# Antibody substitutions at the surface of an FeS cluster biogenesis protein

The target is an FeS cluster biogenesis domain-containing protein from Bacillales.

Target sequence: MMITDEAKNYIQSILEEQQTENLRLYAVAGCCGPQIGLSLDAPEQTDELIDVNGIRVAVAPDAKEMAEELALDFDTQGEQGGLVMIGAPTGC

Starting antibody Fv: VH: QVQLQQSGPRLVRPSQTLSLTCAISGDSKVILFAQWSWIRQSPSRGLEWLGRTYLYFSGDNDYAVSVKSRITVNPDTSRNQFTLQLNSVTPEDTALYYCARDIEGFPPRGIWGQGTLVTVSS VL: QSALTQPASVSGSPGQSITISCTGTSSDIGYSNFVSWYQQHPDKAPKVLLYEVNKRPSGVSSRFSGSKSGNTASLTISGLQAEDQADYHCSSYASNGLWVFGGGTKLTVL

Backbone model:
């Protein structure tokens, strides 16, 4: 899993604003198979805790394989800007 | 749990813009690649999905064909909220408006706002 | 009108089973398993009963079950109770990336 410096800066601002300490990755059902979910929920007992570019990430067991190839970046193409997940499944 | 709180005017005149706000709060913090949607309900049309946006993620908005020329859904991350703008309203836009969150990438487990009855009348 | 077709009303007696149909096309119901059912009591927001055709959220009674065949999805309520009297809606994720709803079904419990 990778987090770019630009994504890190945005994530840190969200963590401060929401008064939380970690990201959480988990699997969700998708129309083309499992997709990655991202939240600010506290780690669960079975999660693997990792540090990615200084961001604490809790990885649920069902997201472990997908998380290995995942990158978080920040997209500046739109007026609002926002996170993007690279290597995550897209919709059907 | 996450709660969606709606606000906005309940009466709008024909040809004006309907504007509603959905604020996100609660003890569970959700920054998902989740979709944030507006849905309306009327006796003549039933439930009608209107459109969606992303709040913290970059993504293209999608809108129902029936309203695509008149609708905008705007994220506001600084206030943890999103808004609906529906331009050039007619009495056919009179409905109960809901905001909703799609947990896990689709609406089957979505959390809904309380609903706002908007009347379009001269 | 609504993209998915539901009967306008159904009725049953306590203890019976009833089924509500939701018919679409190969572009929605027939496209994927993202089919959901909602229960709505008067003056309340819709509540999710089923997702992915037949999966129940936590807290939803096992009396509610779902199935899909071709372009038609079905909600079955077994052991009908007075509290089941409500409006029932179906939805589907269509191939164009948009959600579509049925017109709703009013269930009357005798």

All structures and effects described here are computed predictions, and none has been confirmed by experiment.

## The heavy chain at the rim of the site

The first design, H:I31->L in CDR-H1, is expected to be a weaker binder than the starting antibody. (H: and L: mark the antibody's heavy and light chains, unprefixed residues are the target's, and each chain is numbered sequentially.) The isoleucine only grazes L38 and S39, yet with leucine the antibody cannot be placed reliably. Such light contacts do not explain the loss. The starting antibody remains the parent, the best design so far on which the next is built.

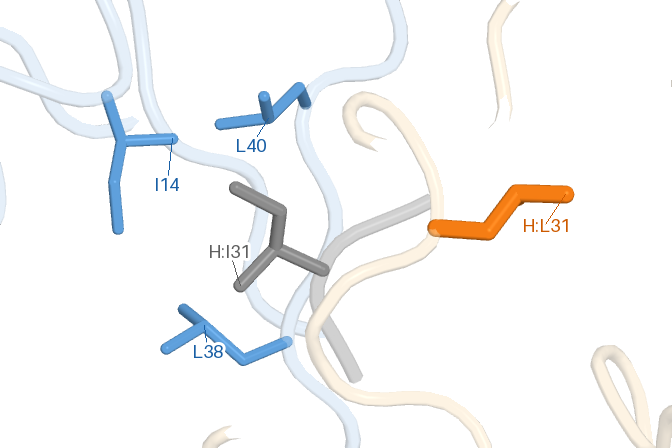
H:I31->L near I14, L38 and L40, with the old side chain in gray, the new one in orange and target residues in blue. Here and below, any dashes link polar atoms that lie close in one sampled model; some don't hold up in repeat predictions, and the text doesn't count them.

H:T53->V + H:G105->N is expected to help. Neither original residue has a lasting contact with the target, whereas H:V53 in CDR-H2 brushes Q80 and H:N105 in CDR-H3 just reaches V28 and Q35. Elsewhere, H:V30 now rests against L40 and H:F57 against V84. The benefit may come from better seating of the loops, though neither substitution can be credited alone. Both are carried forward.

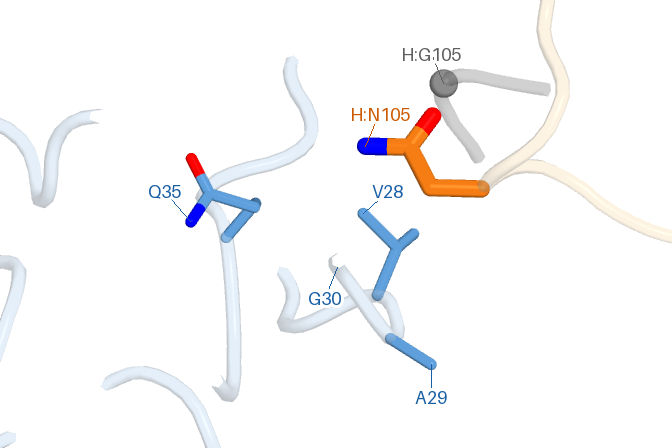
H:G105->N beside target residues V28, A29, G30 and Q35.

## CDR-H2 and CDR-H1 along the target's strands

H:S58->F + L:E52->R is strongly disfavored by the calculation. In the parent, H:S58 of CDR-H2 nestles against D75 and G82, hydrogen-bonds to D75 and pairs its backbone with that of L83. L:E52 of CDR-L2 merely skims A29. The design has no dependable pose. A phenyl ring may be too large for the serine's niche, but the charge reversal could also contribute.

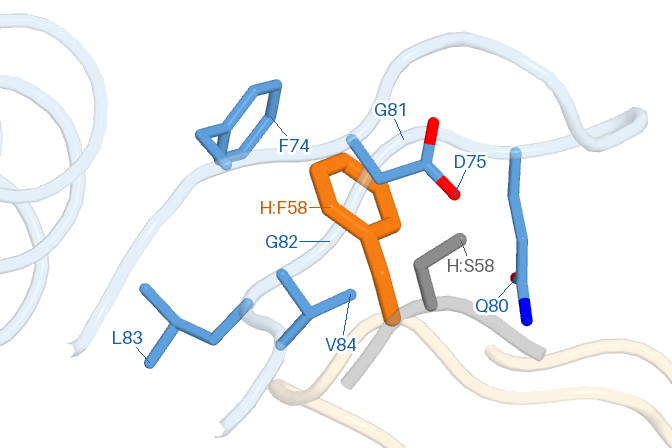
H:S58->F, overlaid on the parent's pose, among D75, Q80, G82 and L83.

With H:L32->F in CDR-H1, predicted affinity is lower. Leucine lies against L38 and L40. Phenylalanine keeps the contact and the backbone hydrogen bond with L38 but gives up L40, and H:F57 loses V84. This hydrophobic patch seems to select for shape, fitting a branched side chain better than a flat ring.

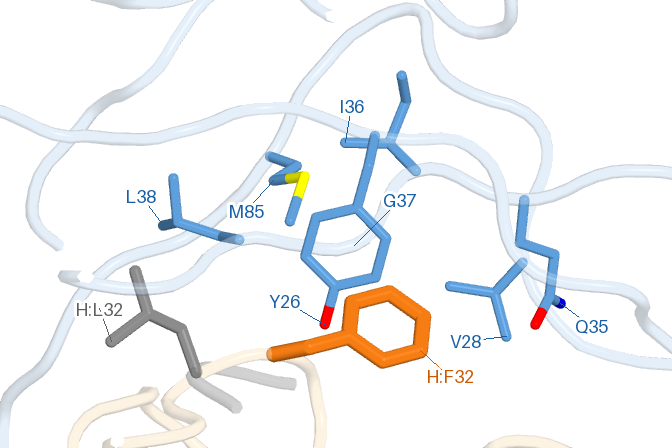
H:L32->F near Y26, I36, L38 and M85, with the parent overlaid on the new pose.

H:F57->Y + H:S58->H is expected to hurt greatly. H:F57 sits among the nonpolar side chains of L38, L83, V84 and M85, and no trustworthy pose emerges once it and its neighbor change. Burying a tyrosine hydroxyl there could be costly, and histidine could crowd the space by D75 and G82. This design cannot separate those effects.

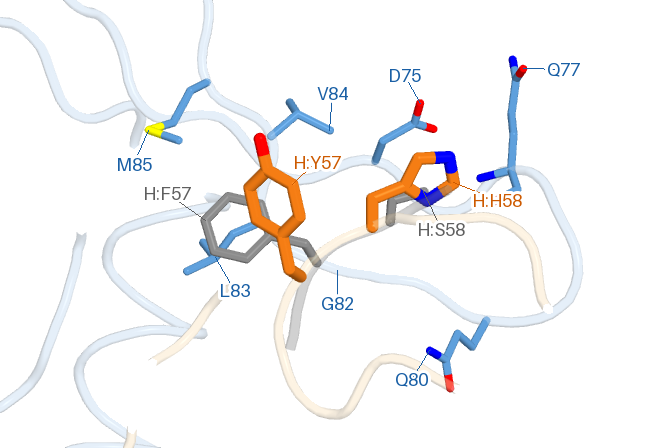
H:F57->Y + H:S58->H with target residues D75, G82, L83, V84 and M85.

For H:S58->N + H:N105->G, predicted affinity is much lower. The design removes the serine that bonds to D75, along with the asparagine that lightly meets V28 and Q35. Its placement is too uncertain to show what replaces those contacts.

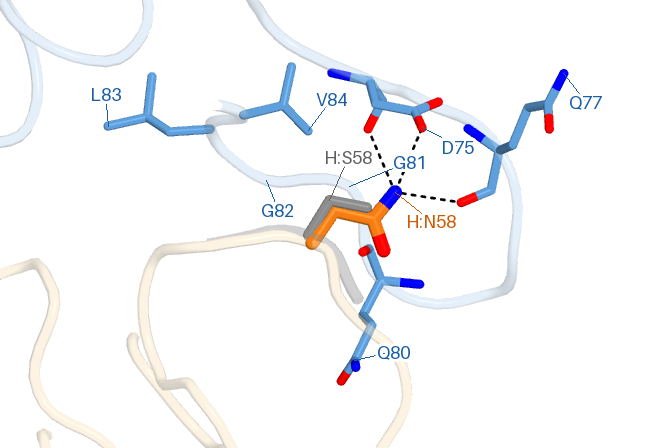
H:S58->N beside D75, Q77, G82 and L83.

H:V30->S + H:S58->N is expected to be a far weaker binder. H:V30 in CDR-H1 leans on Q18 and L40 and bonds to the L40 backbone, while serine retains only a glancing contact with S39. H:N58 preserves the G82 contact and the L83 backbone bond but lets go of D75. Both loops lose contacts, so either substitution could be responsible.

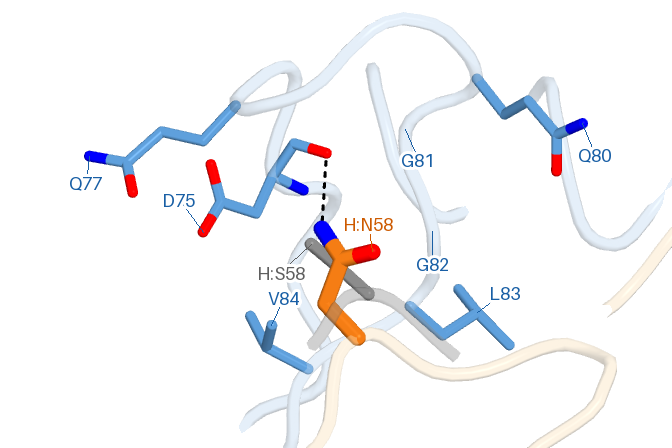
H:S58->N with D75 and the target segment from Q80 to V84.

The calculation heavily disfavors H:Y56->S + L:E52->V. H:Y56 in CDR-H2 reaches I14 on a target helix while its backbone bonds to L83. The design yields no reliable structure, but serine is probably too short to reach I14. Replacing L:E52, despite its faint contact with A29, may matter too. The parent still carries only H:T53->V + H:G105->N.

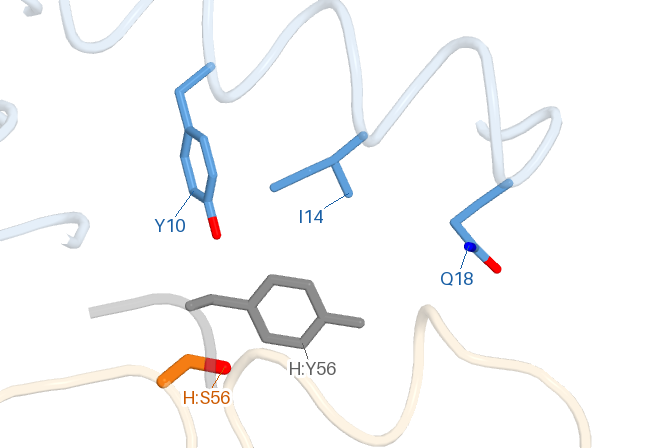
H:Y56->S facing target residues Y10, I14 and Q18.

## The heavy-chain loops near D41, D75 and A29

With H:K29->R + H:S58->V, predicted affinity is higher. The CDR-H1 lysine already touches D41 in a target loop, and arginine adds a salt bridge, plausibly because its broad guanidinium group pairs well with a carboxylate. H:V58 gives up the hydrogen bond to D75 but stays against D75 and G82 and keeps the L83 backbone bond. L:F34 also gains contact with A29. The salt bridge is an appealing explanation, although it is not tested alone. This design becomes the parent.

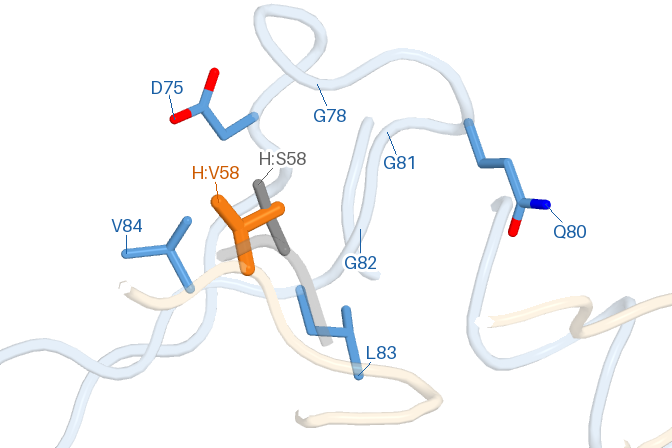
H:S58->V among D75, Q80, G82 and L83.

H:E104->Q + H:N105->G in CDR-H3 is expected to hurt severely. H:E104 only brushes A29, and H:N105 does the same with V28 and Q35, yet the design cannot be positioned with confidence. The contacts do not account for so large an effect, and these residues may instead support the loop's shape.

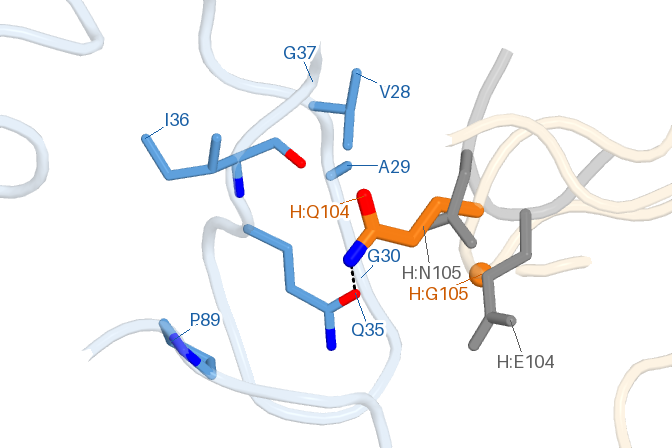
H:E104->Q + H:N105->G near V28, A29, Q35 and I36.

H:R29->K + H:V58->N is disfavored by the calculation. Lysine stays beside D41 without the salt bridge, and L:F34 loses A29. H:N58 keeps the valine's contacts, adds G81 and forms hydrogen bonds to the backbone of D75 and Q77. Extra hydrogen bonds therefore do not guarantee a gain: the lost salt bridge or the cost of drawing an amide out of water may outweigh them.

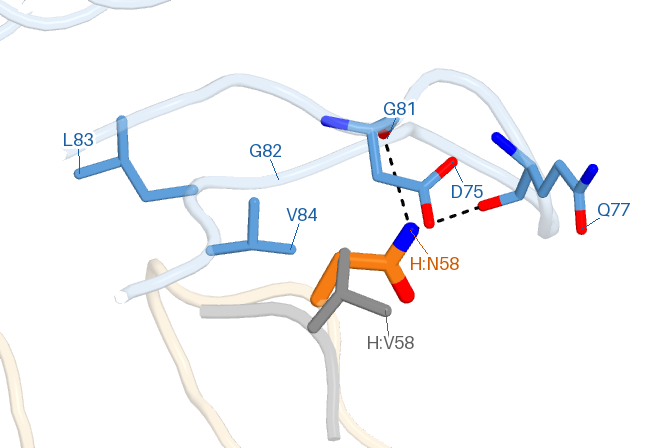
H:V58->N next to D75, Q77, G81 and G82.

H:V30->S + H:N105->G is expected to be a much weaker binder. Serine holds the backbone bond to L40 but lacks valine's nonpolar contact with it. Glycine loses the light touch on V28 and Q35, and H:Y56 parts from I14. Every design that restores H:G105 fares badly, though always alongside another substitution.

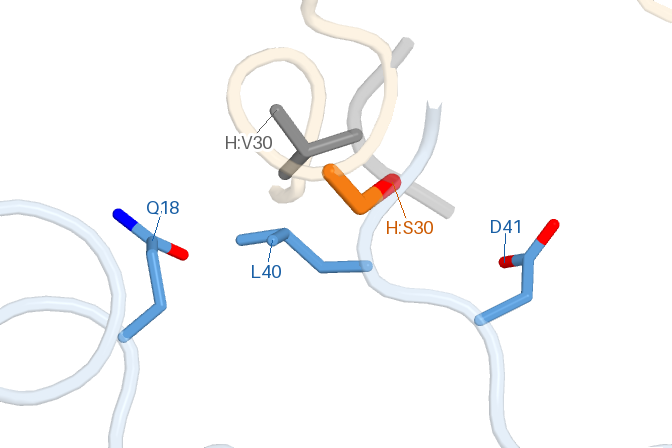
H:V30->S with target residues Q18, L40 and D41.

## CDR-H3, CDR-H1 and the light chain from V28 to L40

For H:E104->F + H:N105->Y, predicted affinity is far lower. Polar residues at the fringe of V28, A29 and Q35 give way to large aromatics, and no credible pose results. The added bulk may distort CDR-H3.

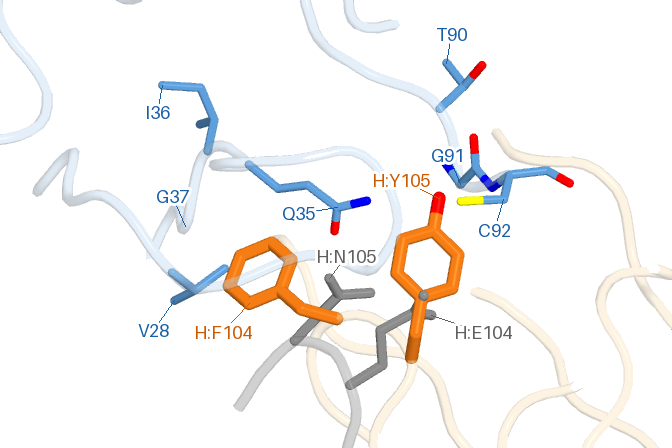
H:E104->F + H:N105->Y, overlaid on the parent's pose, near V28, Q35, I36 and C92.

H:E104->I + L:F34->Y is strongly disfavored by the calculation. In the parent, L:F34 of CDR-L1 covers A29, G30 and C31, and H:E104 just meets A29. Without a dependable model of the new complex, the loss of the glutamate cannot be separated from the addition of the hydroxyl.

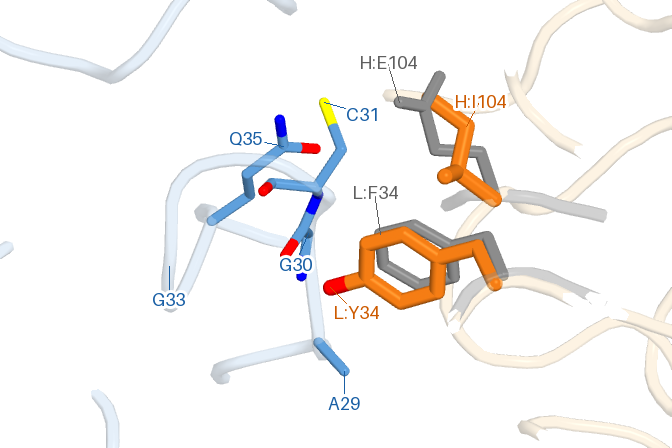
H:E104->I + L:F34->Y, overlaid on the parent's pose, beside A29, G30 and C31.

H:F33->N in CDR-H1 is expected to be a stronger binder. Phenylalanine touches M85 and bonds to L38 through its backbone. Asparagine gives up M85 and hydrogen-bonds to the backbone of I36 and L38. Meanwhile H:R29 gains a hydrogen bond to Y26, and L:F34 loses A29. Here the credit belongs to a single substitution, probably because a small amide suits the exposed backbone groups of a strand better than a ring does. It is carried forward.

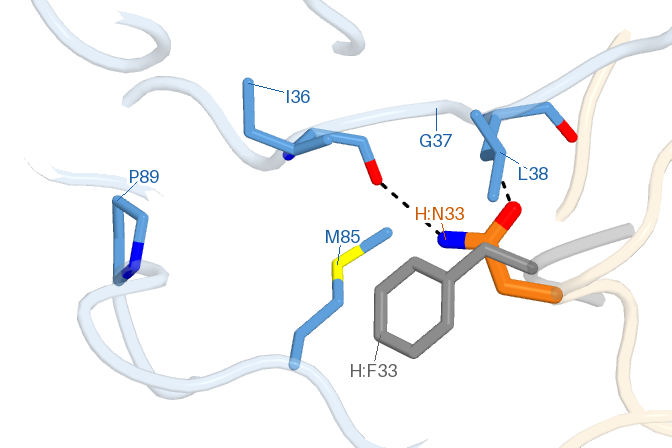
H:F33->N alongside I36, G37, L38 and M85.

H:E104->F + L:G97->F is expected to hurt considerably. The glutamate only grazes V28 in this parent, whereas H:F104 lies against V28, I36 and G37. In CDR-L3, L:F97 just reaches C92, where glycine had no stable contact. These added contacts do not explain the loss. Every design replacing H:E104 is disfavored, which hints at a structural or electrostatic role, although none changes it alone.

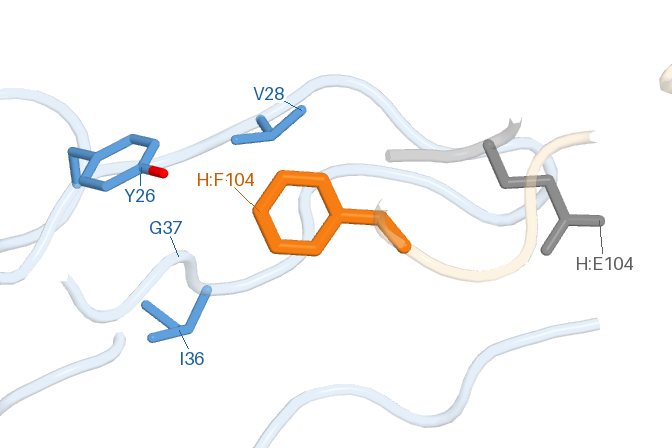
H:E104->F near Y26, V28, I36 and G37, with the parent overlaid on the new pose.

With H:L32->F + L:G97->F, predicted affinity is much lower. The leucine that fits against L38 and L40 is gone, and the pose becomes uncertain. H:L32->F was already disfavored alone in an earlier parent. Replacing L:G97, which makes no consistent target contact, may additionally strain its loop.

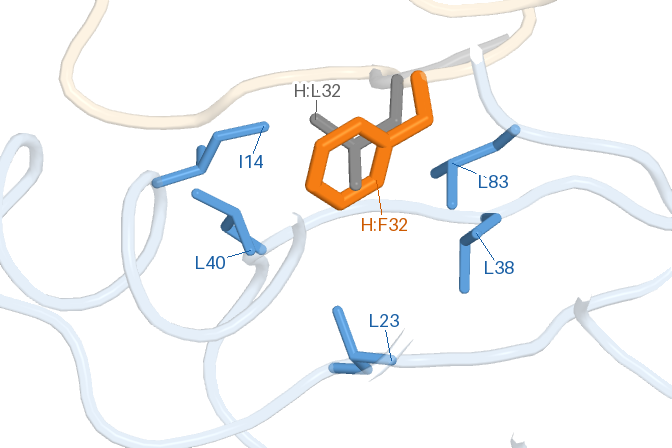
H:L32->F among I14, L23, L38, L40 and L83.

## CDR-H2 and CDR-L1 against the target's loops

H:V58->S + L:F34->Y is favored by the calculation. Serine loses G81 but keeps D75, G82 and the L83 backbone bond, and it adds hydrogen bonds to the backbone of Q77 and Q80. Tyrosine stays on C31 while leaving G30. Elsewhere, H:F106 gains I36, H:P107 gains V28 and L:N33 gains C31, while H:R29 loses its bond to Y26. The small hydroxyl side chain may suit the target loop, and CDR-H3 may sit better, but the credit cannot be divided. Both substitutions are kept.

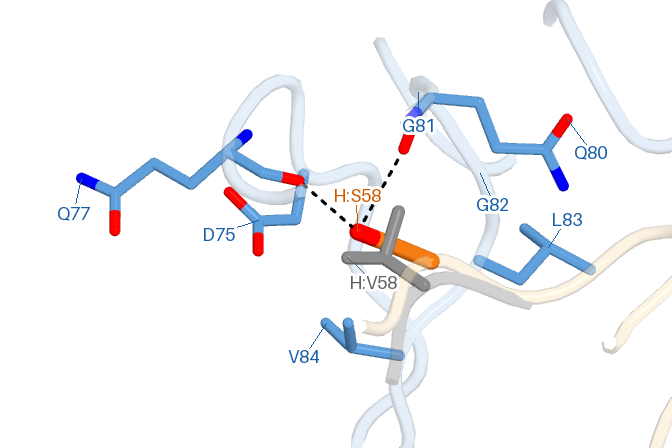
H:V58->S beside D75, Q77, Q80 and G82.

## The interface as a whole

That design is the best overall, and its predicted affinity is far higher than the starting antibody's. It carries H:K29->R + H:F33->N + H:T53->V + H:G105->N + L:F34->Y, with H:S58 back to its original identity.

Final sequence: VH: QVQLQQSGPRLVRPSQTLSLTCAISGDSRVILNAQWSWIRQSPSRGLEWLGRVYLYFSGDNDYAVSVKSRITVNPDTSRNQFTLQLNSVTPEDTALYYCARDIENFPPRGIWGQGTLVTVSS VL: QSALTQPASVSGSPGQSITISCTGTSSDIGYSNYVSWYQQHPDKAPKVLLYEVNKRPSGVSSRFSGSKSGNTASLTISGLQAEDQADYHCSSYASNGLWVFGGGTKLTVL

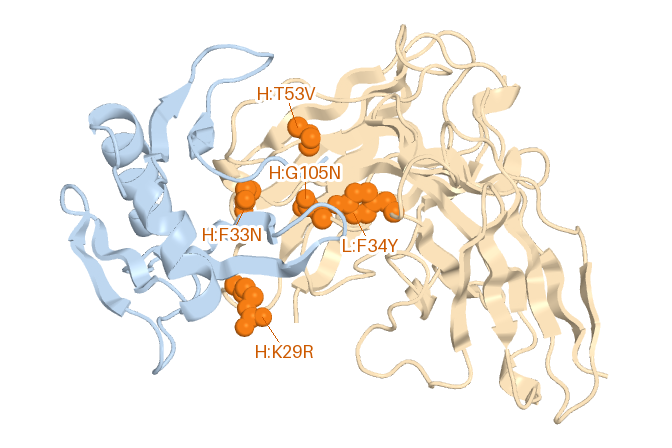
The final complex, with the target in pale blue, the antibody in pale orange and side chains that differ from the start as orange spheres.

The predictions favor a binder that pairs its backbone with the target's, CDR-H1 at L38 and L40 and CDR-H2 at L83. Nonpolar side chains surround these bonds: aliphatic H:V30 and H:L32 at L40 and L38, aromatic H:Y56 at I14, and H:F57 on the patch formed by L38, L83, V84 and M85. Polar groups are favored where they have partners, with asparagine at H:33 against the strand backbone, arginine at H:29 against D41, and a small residue such as serine at H:58. H:F106 and H:P107 cover V28, and an aromatic at L:34 meets C31.

The predictions disfavor phenylalanine at H:32 and leucine at H:31. On the less direct evidence of paired substitutions, they also argue against rings or asparagine at H:58, serine at H:30 or H:56, and replacing H:E104 or H:N105, however little those residues seem to touch the target.